Replacements in an antibody Fv against a Pullulanibacillus SCP2 domain

The site on this SCP2 domain-containing protein from Pullulanibacillus mixes hydrophobic helical surface with acidic and basic side chains. A binder has to cover the oily parts without stripping water from charges it cannot partner. All structures and binding effects here are computed, not measured, and may be mistaken.

Target sequence: MLIEASKEFVDVLAKKTVFEPLYKKRNIVVALKCENEETWIAFHEGQCSILTEKPDTVDVQVAGKATSLRALMDGSERLMLLEAEGRLELNGHLQDLLALESLFLLTGKHSTLFKH

Starting Fv: VH: DVQLQESGPSLVKPSQTLSLTCSVTGDSIEYMAWSWIRKFPGNRLEYMGYVFTDEITDYNPSLKSRISITRDTSKNQYYLDLNSVTTEDTATYYCANWFLDYWGQGTLVTVSA VL: DIVLTQSPATLSVTPGNSVSLSCRASQSVRGYLHWYQQKSHESPRLLIKYARKRASGIPSRFRGRGRGTRFRLSINSVETEDFGMYFCQQGKNDPYTFGGGTKLEIK

In silico complex, binder last:
């Protein structure tokens, strides 16, 4: 579930260079975690990729139930709403979290708050 | 620190086009969405729409035949054009970022003969 | 469009007392309800986002609650700087809409 959604996210970013300014100056690793699954997305030197091995350090963590992560990643709900409702737990700098929120809203196929 | 400032005429005649500029400093407009909101006499606020790119805009349906929101990334400015205005378009016009947490100071536009 | 109805239209309070402002939506906006303050001759200022989370720099005396169609903004121990207009705004459905406002004034 998370790995497939992460691949779609990375694919959309690779195809739409207009989103690069939200991440091109960020060198961070994002961990997405639910009950039995964890995936890692690395932003490095203007590129976005999925890590195949657990990284030594993580700059941003987003954890919660699979349903909450699905709602985030498909653009159905905003990251900050999910956190405010206690449906996701977040760790990381606010600027990185807000950029990530924008990226999911812009790439998510079910976004109701920002149209493609 | 992001700052927004509206500029344009304070008086527009009925049937003309209202044209406003929002100048943004402290961040590039190229990679985020940017909004226009207006406040009528009597404290009624209306969300007018936003621009993200030349191809990605969204307008309040009540305005969609009359409104155009555009941008010029080289000047870091975005614009409001509202066609065929009437006295009912008299309002204070605000520019604001997508998340509505940064607002310009507002500019009063009066539509009067 | 989603109609937001704010009540009361005007609320008179002596500084130091507490107040509660109401916002009702014509249909569910889930948690996508935000509160703004606007003082005379100033731009709107975001107070509460997503019904309950204070925006950066907002004093803890401002508290929001609610979900769905019924929302409240509470101000504990109102200060003189708190007088002005308060608006709710929904961000769930296009077009985004605002309530008609509540004027908080000195008693």
């Amino acid at each position: 579930m998370l790995i497939e959604a992460s691949k779609e996210f990375v694919d959309v970013l690779a195809k739409k260079t207009v989103f690069e300014p939200l991440y091109k100056k960020r060198n961070i690793v994002v961990a997405l975690k639910c009950e039995n699954e964890e995936t890692w997305i690395a932003f490095h030197e203007g590129q976005c990729s999925i890590l195949t091995e657990k990284p030594d350090t993580v700059d941003v963590q987003v954890a919660g139930k699979a349903t909450s992560l699905r709602a985030l990643m498909d653009g159905s709900e905003r990251l900050m709403l999910l956190e405010a409702e206690g449906r996701l737990e977040l760790n990381g700098h606010l600027q990185d979290l807000l950029a990530l929120e924008s990226l999911f809203l812009l790439t998510g196929k079910h976004s109701t708050l920002f149209k493609h | 620190d992001v700052q927004l400032q509206e500029s344009g005429p304070s008086l527009v005649k009925p049937s003309q086009t209202l044209s406003l500029t929002c100048s943004v400093t402290g961040d590039s407009i190229e990679y985020m969405a940017w909004s226009w909101i207006r406040k009528f006499p009597g404290n009624r606020l209306e969300y007018m729409g936003y621009v993200f790119t030349d191809e990605i805009t969204d307008y309040n349906p009540s305005l969609k035949s009359r409104i155009s929101i555009t941008r010029d990334t080289s000047k870091n400015q975005y614009y409001l054009d509202l066609n065929s205005v009437t006295t009912e378009d008299t309002a204070t016009y605000y520019c604001a970022n997508w998340f509505l947490d940064y607002w310009g100071q507002g500019t009063l536009v009066t539509v009067s003969a | 469009d989603i109609v937001l109805t704010q009540s009361p239209a005007t609320l008179s309070v002596t500084p130091g007392n507490s107040v509660s402002l109401s916002c009702r939506a014509s249909q569910s906006v889930r948690g996508y309800l935000h509160w703004y303050q606007q003082k005379s001759h100033e731009s709107p200022r975001l107070l509460i986002k997503y019904a309950r989370k204070r925006a950066s720099g907002i004093p803890s005396r401002f508290r929001g609650r609610g979900r769905g169609t019924r929302f409240r903004l509470s101000i504990n121990s109102v200060e003189t700087e708190d007088f002005g207009m308060y608006f709710c705004q929904q961000g769930k459905n296009d077009p985004y809409t605002f309530g008609g406002g509540t004027k908080l004034e000195i008693k």

Binder residues are marked HC (heavy chain) or LC (light chain), and unmarked residues belong to the target. Numbering runs sequentially along each chain and follows no antibody scheme. Each candidate is built on, and compared with, the incumbent, the best design so far.

Candidate 1. Computationally, the binder carrying HC Y50R + LC R52F compares unfavorably with the incumbent. In the starting design, HC Y50 in CDR-H2 rests against F114, while LC R52 in CDR-L2 only grazes A84 and E85. The variant has no reliable pose. Putting a charge beside a phenyl ring could hurt, as could removing one near a glutamate, but the two effects cannot be separated.

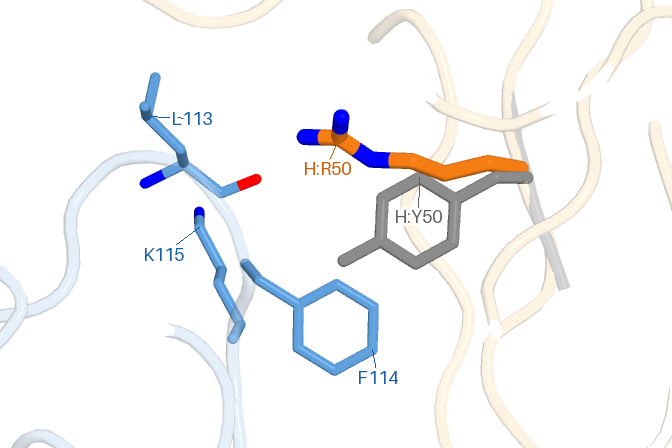
HC Y50R overlaid on the earlier design's pose near L113, F114 and K115, with the old side chain gray, the new one orange and target residues blue. Each close-up shows one of several predicted models, with close polar atoms joined by dashes; a bond that most other predictions lack is treated as absent in the text.

Candidate 2. With LC Y32V, the binder is predicted to bind less readily. This CDR-L1 tyrosine hydrogen-bonds to E77 and the backbone of R78, and lies against both residues and L81. Valine has neither the reach nor the hydroxyl, which may be why no dependable pose emerges in this background.

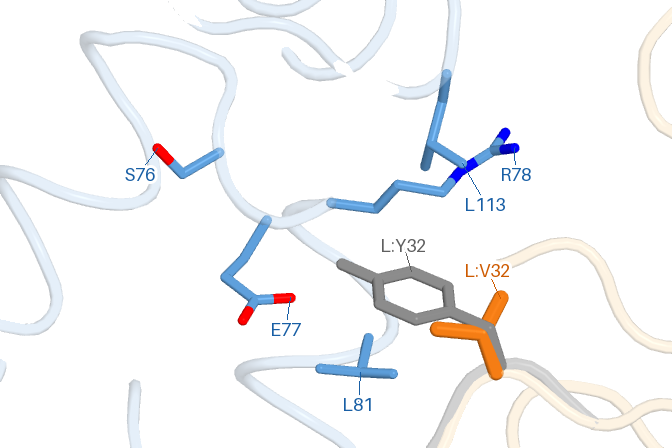
LC Y32V overlaid on the earlier design's pose, with S76, E77, R78, L81 and L113.

Candidate 3. The predicted affinity of the LC K53I variant comes out behind the incumbent's. LC K53 in CDR-L2 forms a salt bridge with E83, which isoleucine cannot do, and the variant's placement is uncertain. Losing that pair plausibly matters while the interface still uses it.

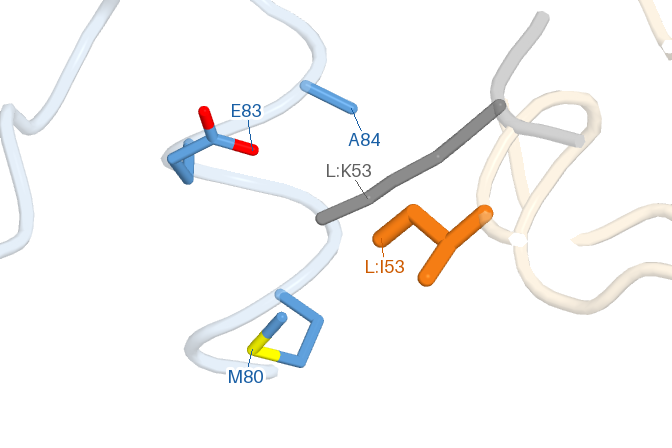
LC K53I beside M80, E83 and A84.

Candidate 4. My read on LC G31A is a probable gain in predicted affinity. Like glycine, the alanine in CDR-L1 only brushes L81 and E85. The differences appear elsewhere: HC F52 picks up S102, HC E55 meets V18 and HC I56 meets F19, while HC Y31 leaves P21 and LC K53 loses its bridge to E83. The methyl group may restrict the loop and adjust how the Fv sits. This design becomes the incumbent.

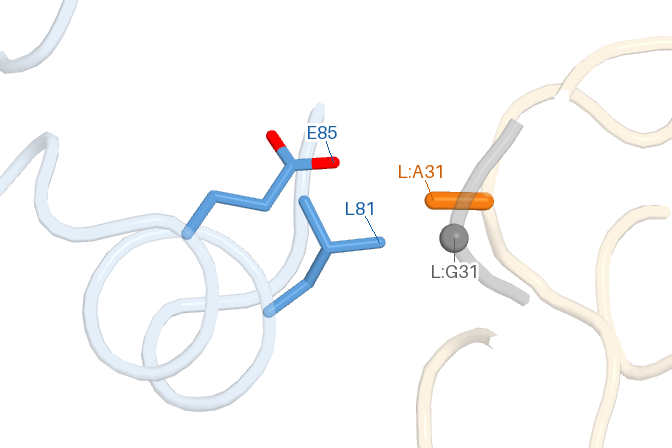
LC G31A beside L81 and E85.

Candidate 5. LC Y32V is evaluated on the new incumbent, and the computed call is neutral. Of the tyrosine's contacts, valine keeps only L81, and the pose shifts. HC Y31 trades L22 for P21, HC D101 takes over from HC D27 in hydrogen-bonding to Q95, LC R30 reaches L81, and HC E30 loses its salt bridge with K25. The rearrangement may offset the missing tyrosine, but with no net gain the replacement is dropped.

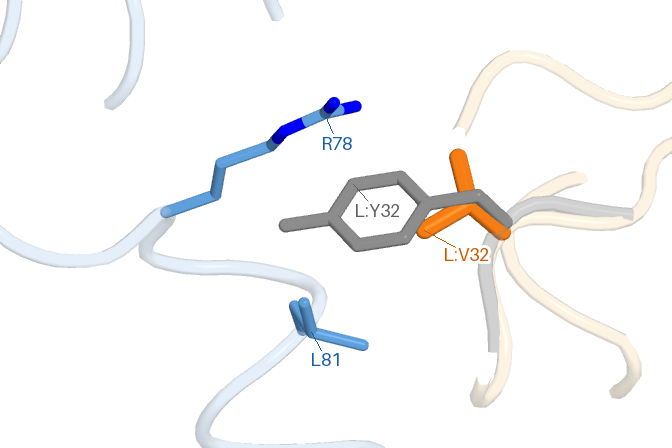
LC Y32V near R78 and L81, with the old binder overlaid on the new pose.

Candidate 6. In the model, the binder carrying LC K92N compares favorably with the incumbent. This CDR-L3 position makes a backbone hydrogen bond to T112 with either side chain, so the contacts do not explain the gain. The asparagine is carried forward.

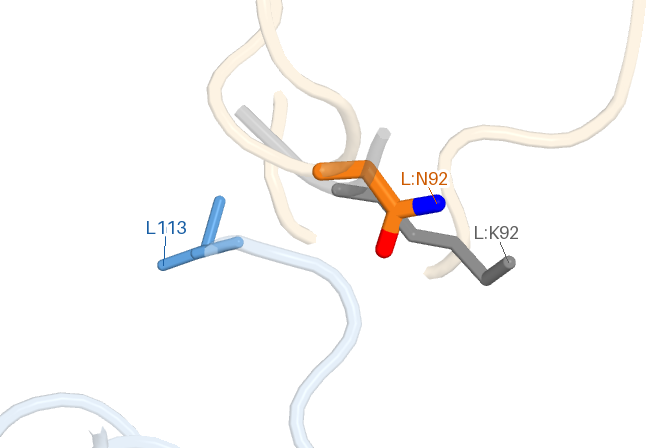
LC K92N beside L113.

Candidate 7. With HC D27L, the binder is expected to bind more readily. The aspartate in CDR-H1 lies against Q95. Leucine keeps that contact and adds L94, and neighboring HC S28 gains a backbone hydrogen bond to Q95. A nonpolar side chain likely suits this leucine-rich helix better than a carboxylate, which is costly to take out of water. HC L27 joins the incumbent.

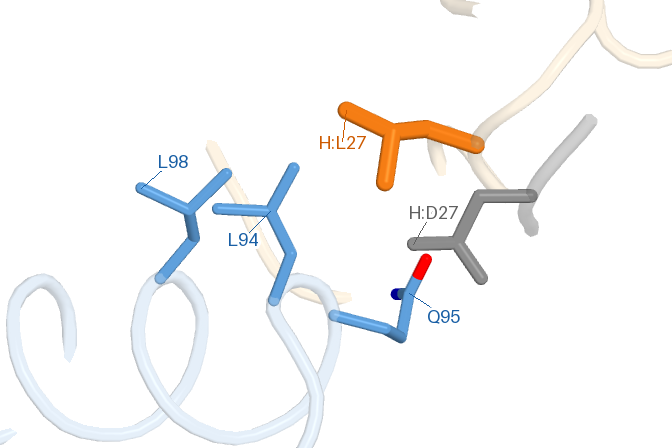
HC D27L beside L94, Q95 and L98.

Candidate 8. The modelled affinity of the LC G91N variant falls behind the incumbent's. The CDR-L3 glycine just skims L113, and asparagine adds only a faint contact with R78. HC Y102 gains L94 and LC K53 gains A84, but LC Y32 stops packing against E77 and LC N92 loses its bond to T112. The added side chain seems to disturb its neighbors, so glycine stays.

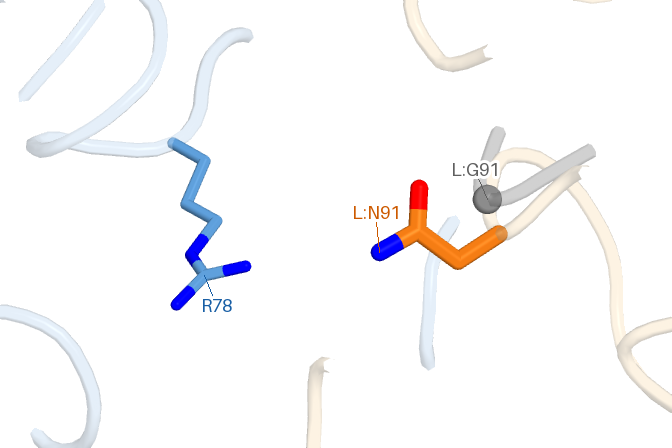
LC G91N beside R78.

Candidate 9. My read on LC Y32L is a large loss in predicted affinity. Leucine is hydrophobic but cannot reproduce the tyrosine's hydrogen bonds to E77 and R78, and the model finds no convincing pose. Nonpolar bulk alone appears insufficient here.

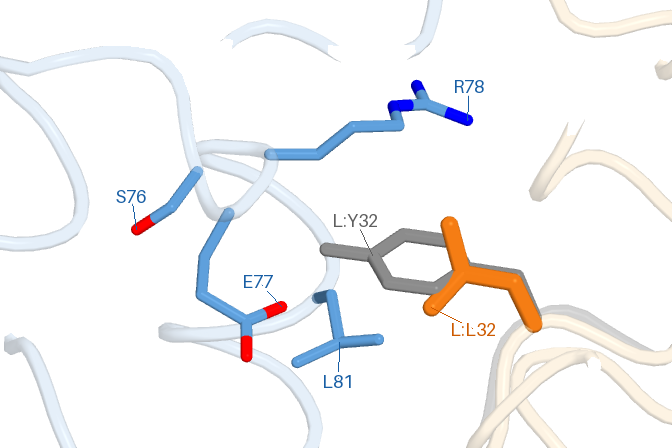
LC Y32L overlaid on the earlier design's pose, with S76, E77, R78 and L81.

Candidate 10. For HC F99K, the predicted effect on binding is strongly unfavorable. The CDR-H3 phenylalanine nestles against R78, E101 and L105, whereas the lysine variant cannot be placed with confidence. Although E101 offers an opposite charge, lysine gives up the flat ring and probably brings its own charge close to R78 and a hydrophobic surface.

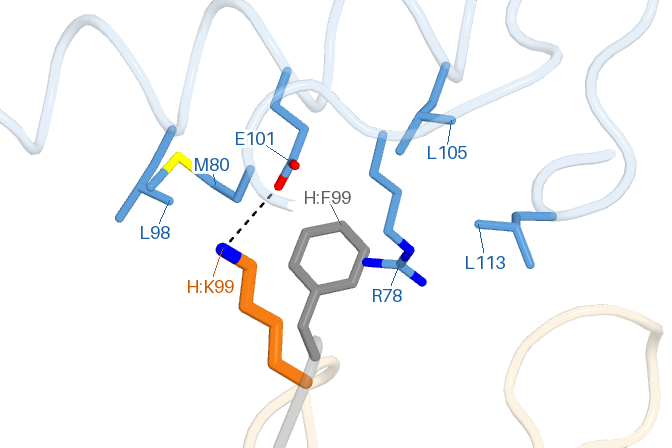
HC F99K among R78, M80, L98, E101, L105 and L113.

Candidate 11. Computationally, HC Y31I compares unfavorably with the incumbent. The CDR-H1 tyrosine leans on L22 and R26. Isoleucine instead meets Q95, L98 and A99 and makes a backbone hydrogen bond to S102, while HC S28 loses its bond to Q95. The new contacts apparently do not repay the old ones, and tyrosine stays.

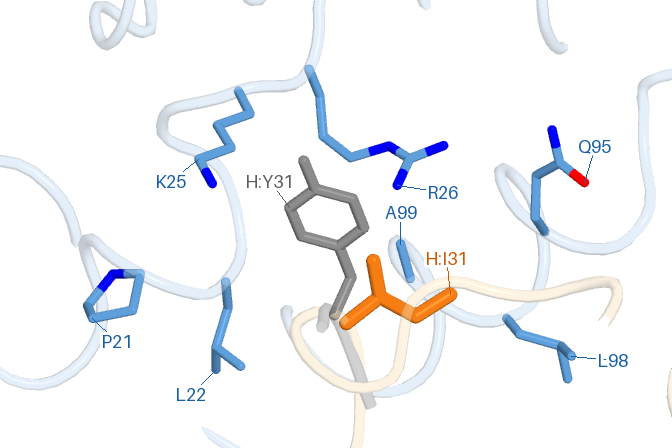
HC Y31I among P21, L22, K25, R26, Q95, L98 and A99.

Candidate 12. With LC Y32M, the binder is predicted to bind far less readily. Methionine has length and flexibility, but no ring or hydroxyl to offer E77 and R78. As with leucine, no trustworthy pose results.

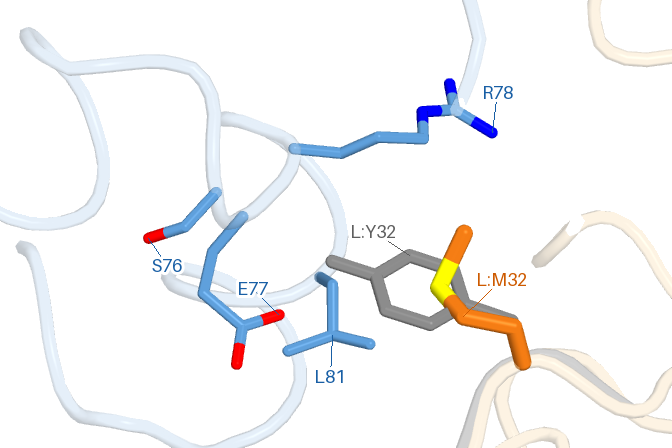
LC Y32M overlaid on the earlier design's pose, with S76, E77, R78 and L81.

Candidate 13. The computed affinity of HC T57L + LC K53V comes out ahead of the incumbent's. HC position 57 in CDR-H2 has no lasting target contact before or after. LC K53 only grazes A84, and valine sits properly against it. Unlike in candidate 3, the lysine has no salt bridge left to lose, which may make a nonpolar residue acceptable. Neither replacement is tested alone, so neither can take the credit, and both are kept.

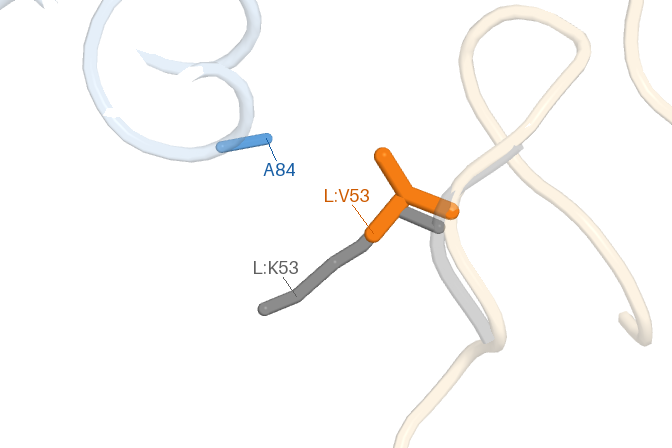
LC K53V beside A84.

Candidate 14. My read on LC R30G is a probable loss in predicted affinity. The CDR-L1 arginine forms a salt bridge with E77 and hydrogen-bonds to the backbone of S76. Glycine holds no persistent contact, so the likely cost is a polar anchor on this loop. Arginine stays.

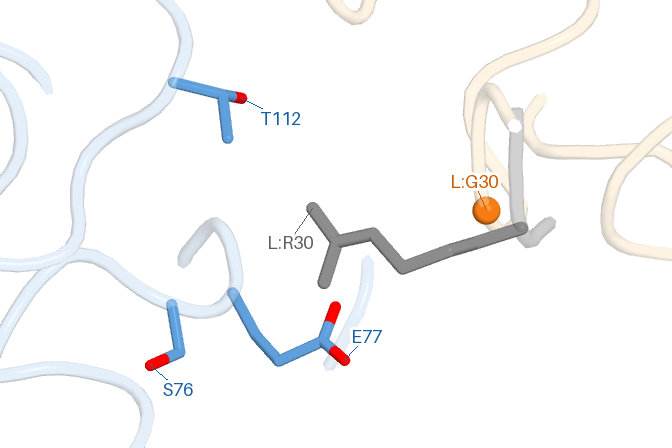
LC R30G beside S76, E77 and T112.

Candidate 15. LC Y32E is evaluated, and the modelled call is strongly unfavorable. Glutamate keeps none of the tyrosine's contacts. LC R30 also loses S76 and E77, and HC I56 leaves F114, against gains of HC Y31 with A99 and LC Y50 with R78. Repulsion from E77 may compound the loss of the ring and hydroxyl.

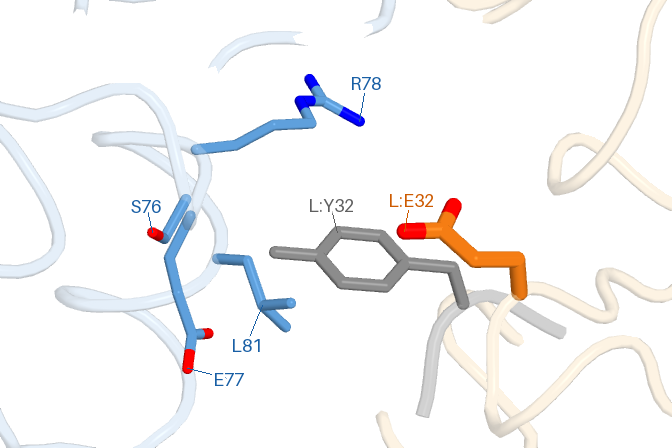
LC Y32E beside S76, E77, R78 and L81.

The best design overall is candidate 13, which carries HC D27L + HC T57L + LC G31A + LC K53V + LC K92N. It is predicted to bind far better than the starting Fv, and its interface is modelled with confidence.

Final Fv: VH: DVQLQESGPSLVKPSQTLSLTCSVTGLSIEYMAWSWIRKFPGNRLEYMGYVFTDEILDYNPSLKSRISITRDTSKNQYYLDLNSVTTEDTATYYCANWFLDYWGQGTLVTVSA VL: DIVLTQSPATLSVTPGNSVSLSCRASQSVRAYLHWYQQKSHESPRLLIKYARVRASGIPSRFRGRGRGTRFRLSINSVETEDFGMYFCQQGNNDPYTFGGGTKLEIK

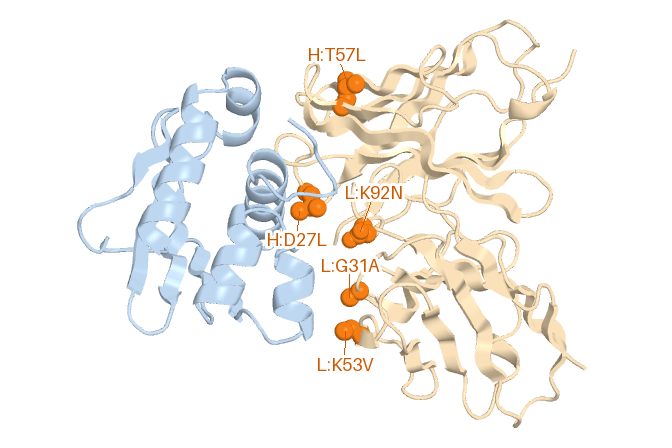
The whole final complex, with the target pale blue, the binder pale orange and side chains that differ from the start as orange spheres.

For this target, the predictions favor nonpolar and aromatic heavy-chain residues over the helices. HC L27 covers L94, Q95 and L98, HC Y31 meets L22 and R26, and HC F99 spans R78, E101, L105 and L113. HC F52, HC I56 and HC W98, never varied, extend that cover to V18, F19, L106 and F114.

On the S76–R78 loop, the predictions favor hydrogen-bond donors with reach: arginine at LC 30 and tyrosine at LC 32. No substitute improves on that tyrosine, and only valine draws level, in one background and with a shifted pose. Nearby, the favored residues are alanine at LC 31, glycine at LC 91 and asparagine at LC 92. Valine at LC 53 is supported only together with HC L57. The changes to avoid, by these predictions, are putting a charge at HC 99 or LC 32, swapping the tyrosines at HC 31 or LC 32 for aliphatic residues, and removing a basic side chain while it still has an acidic partner.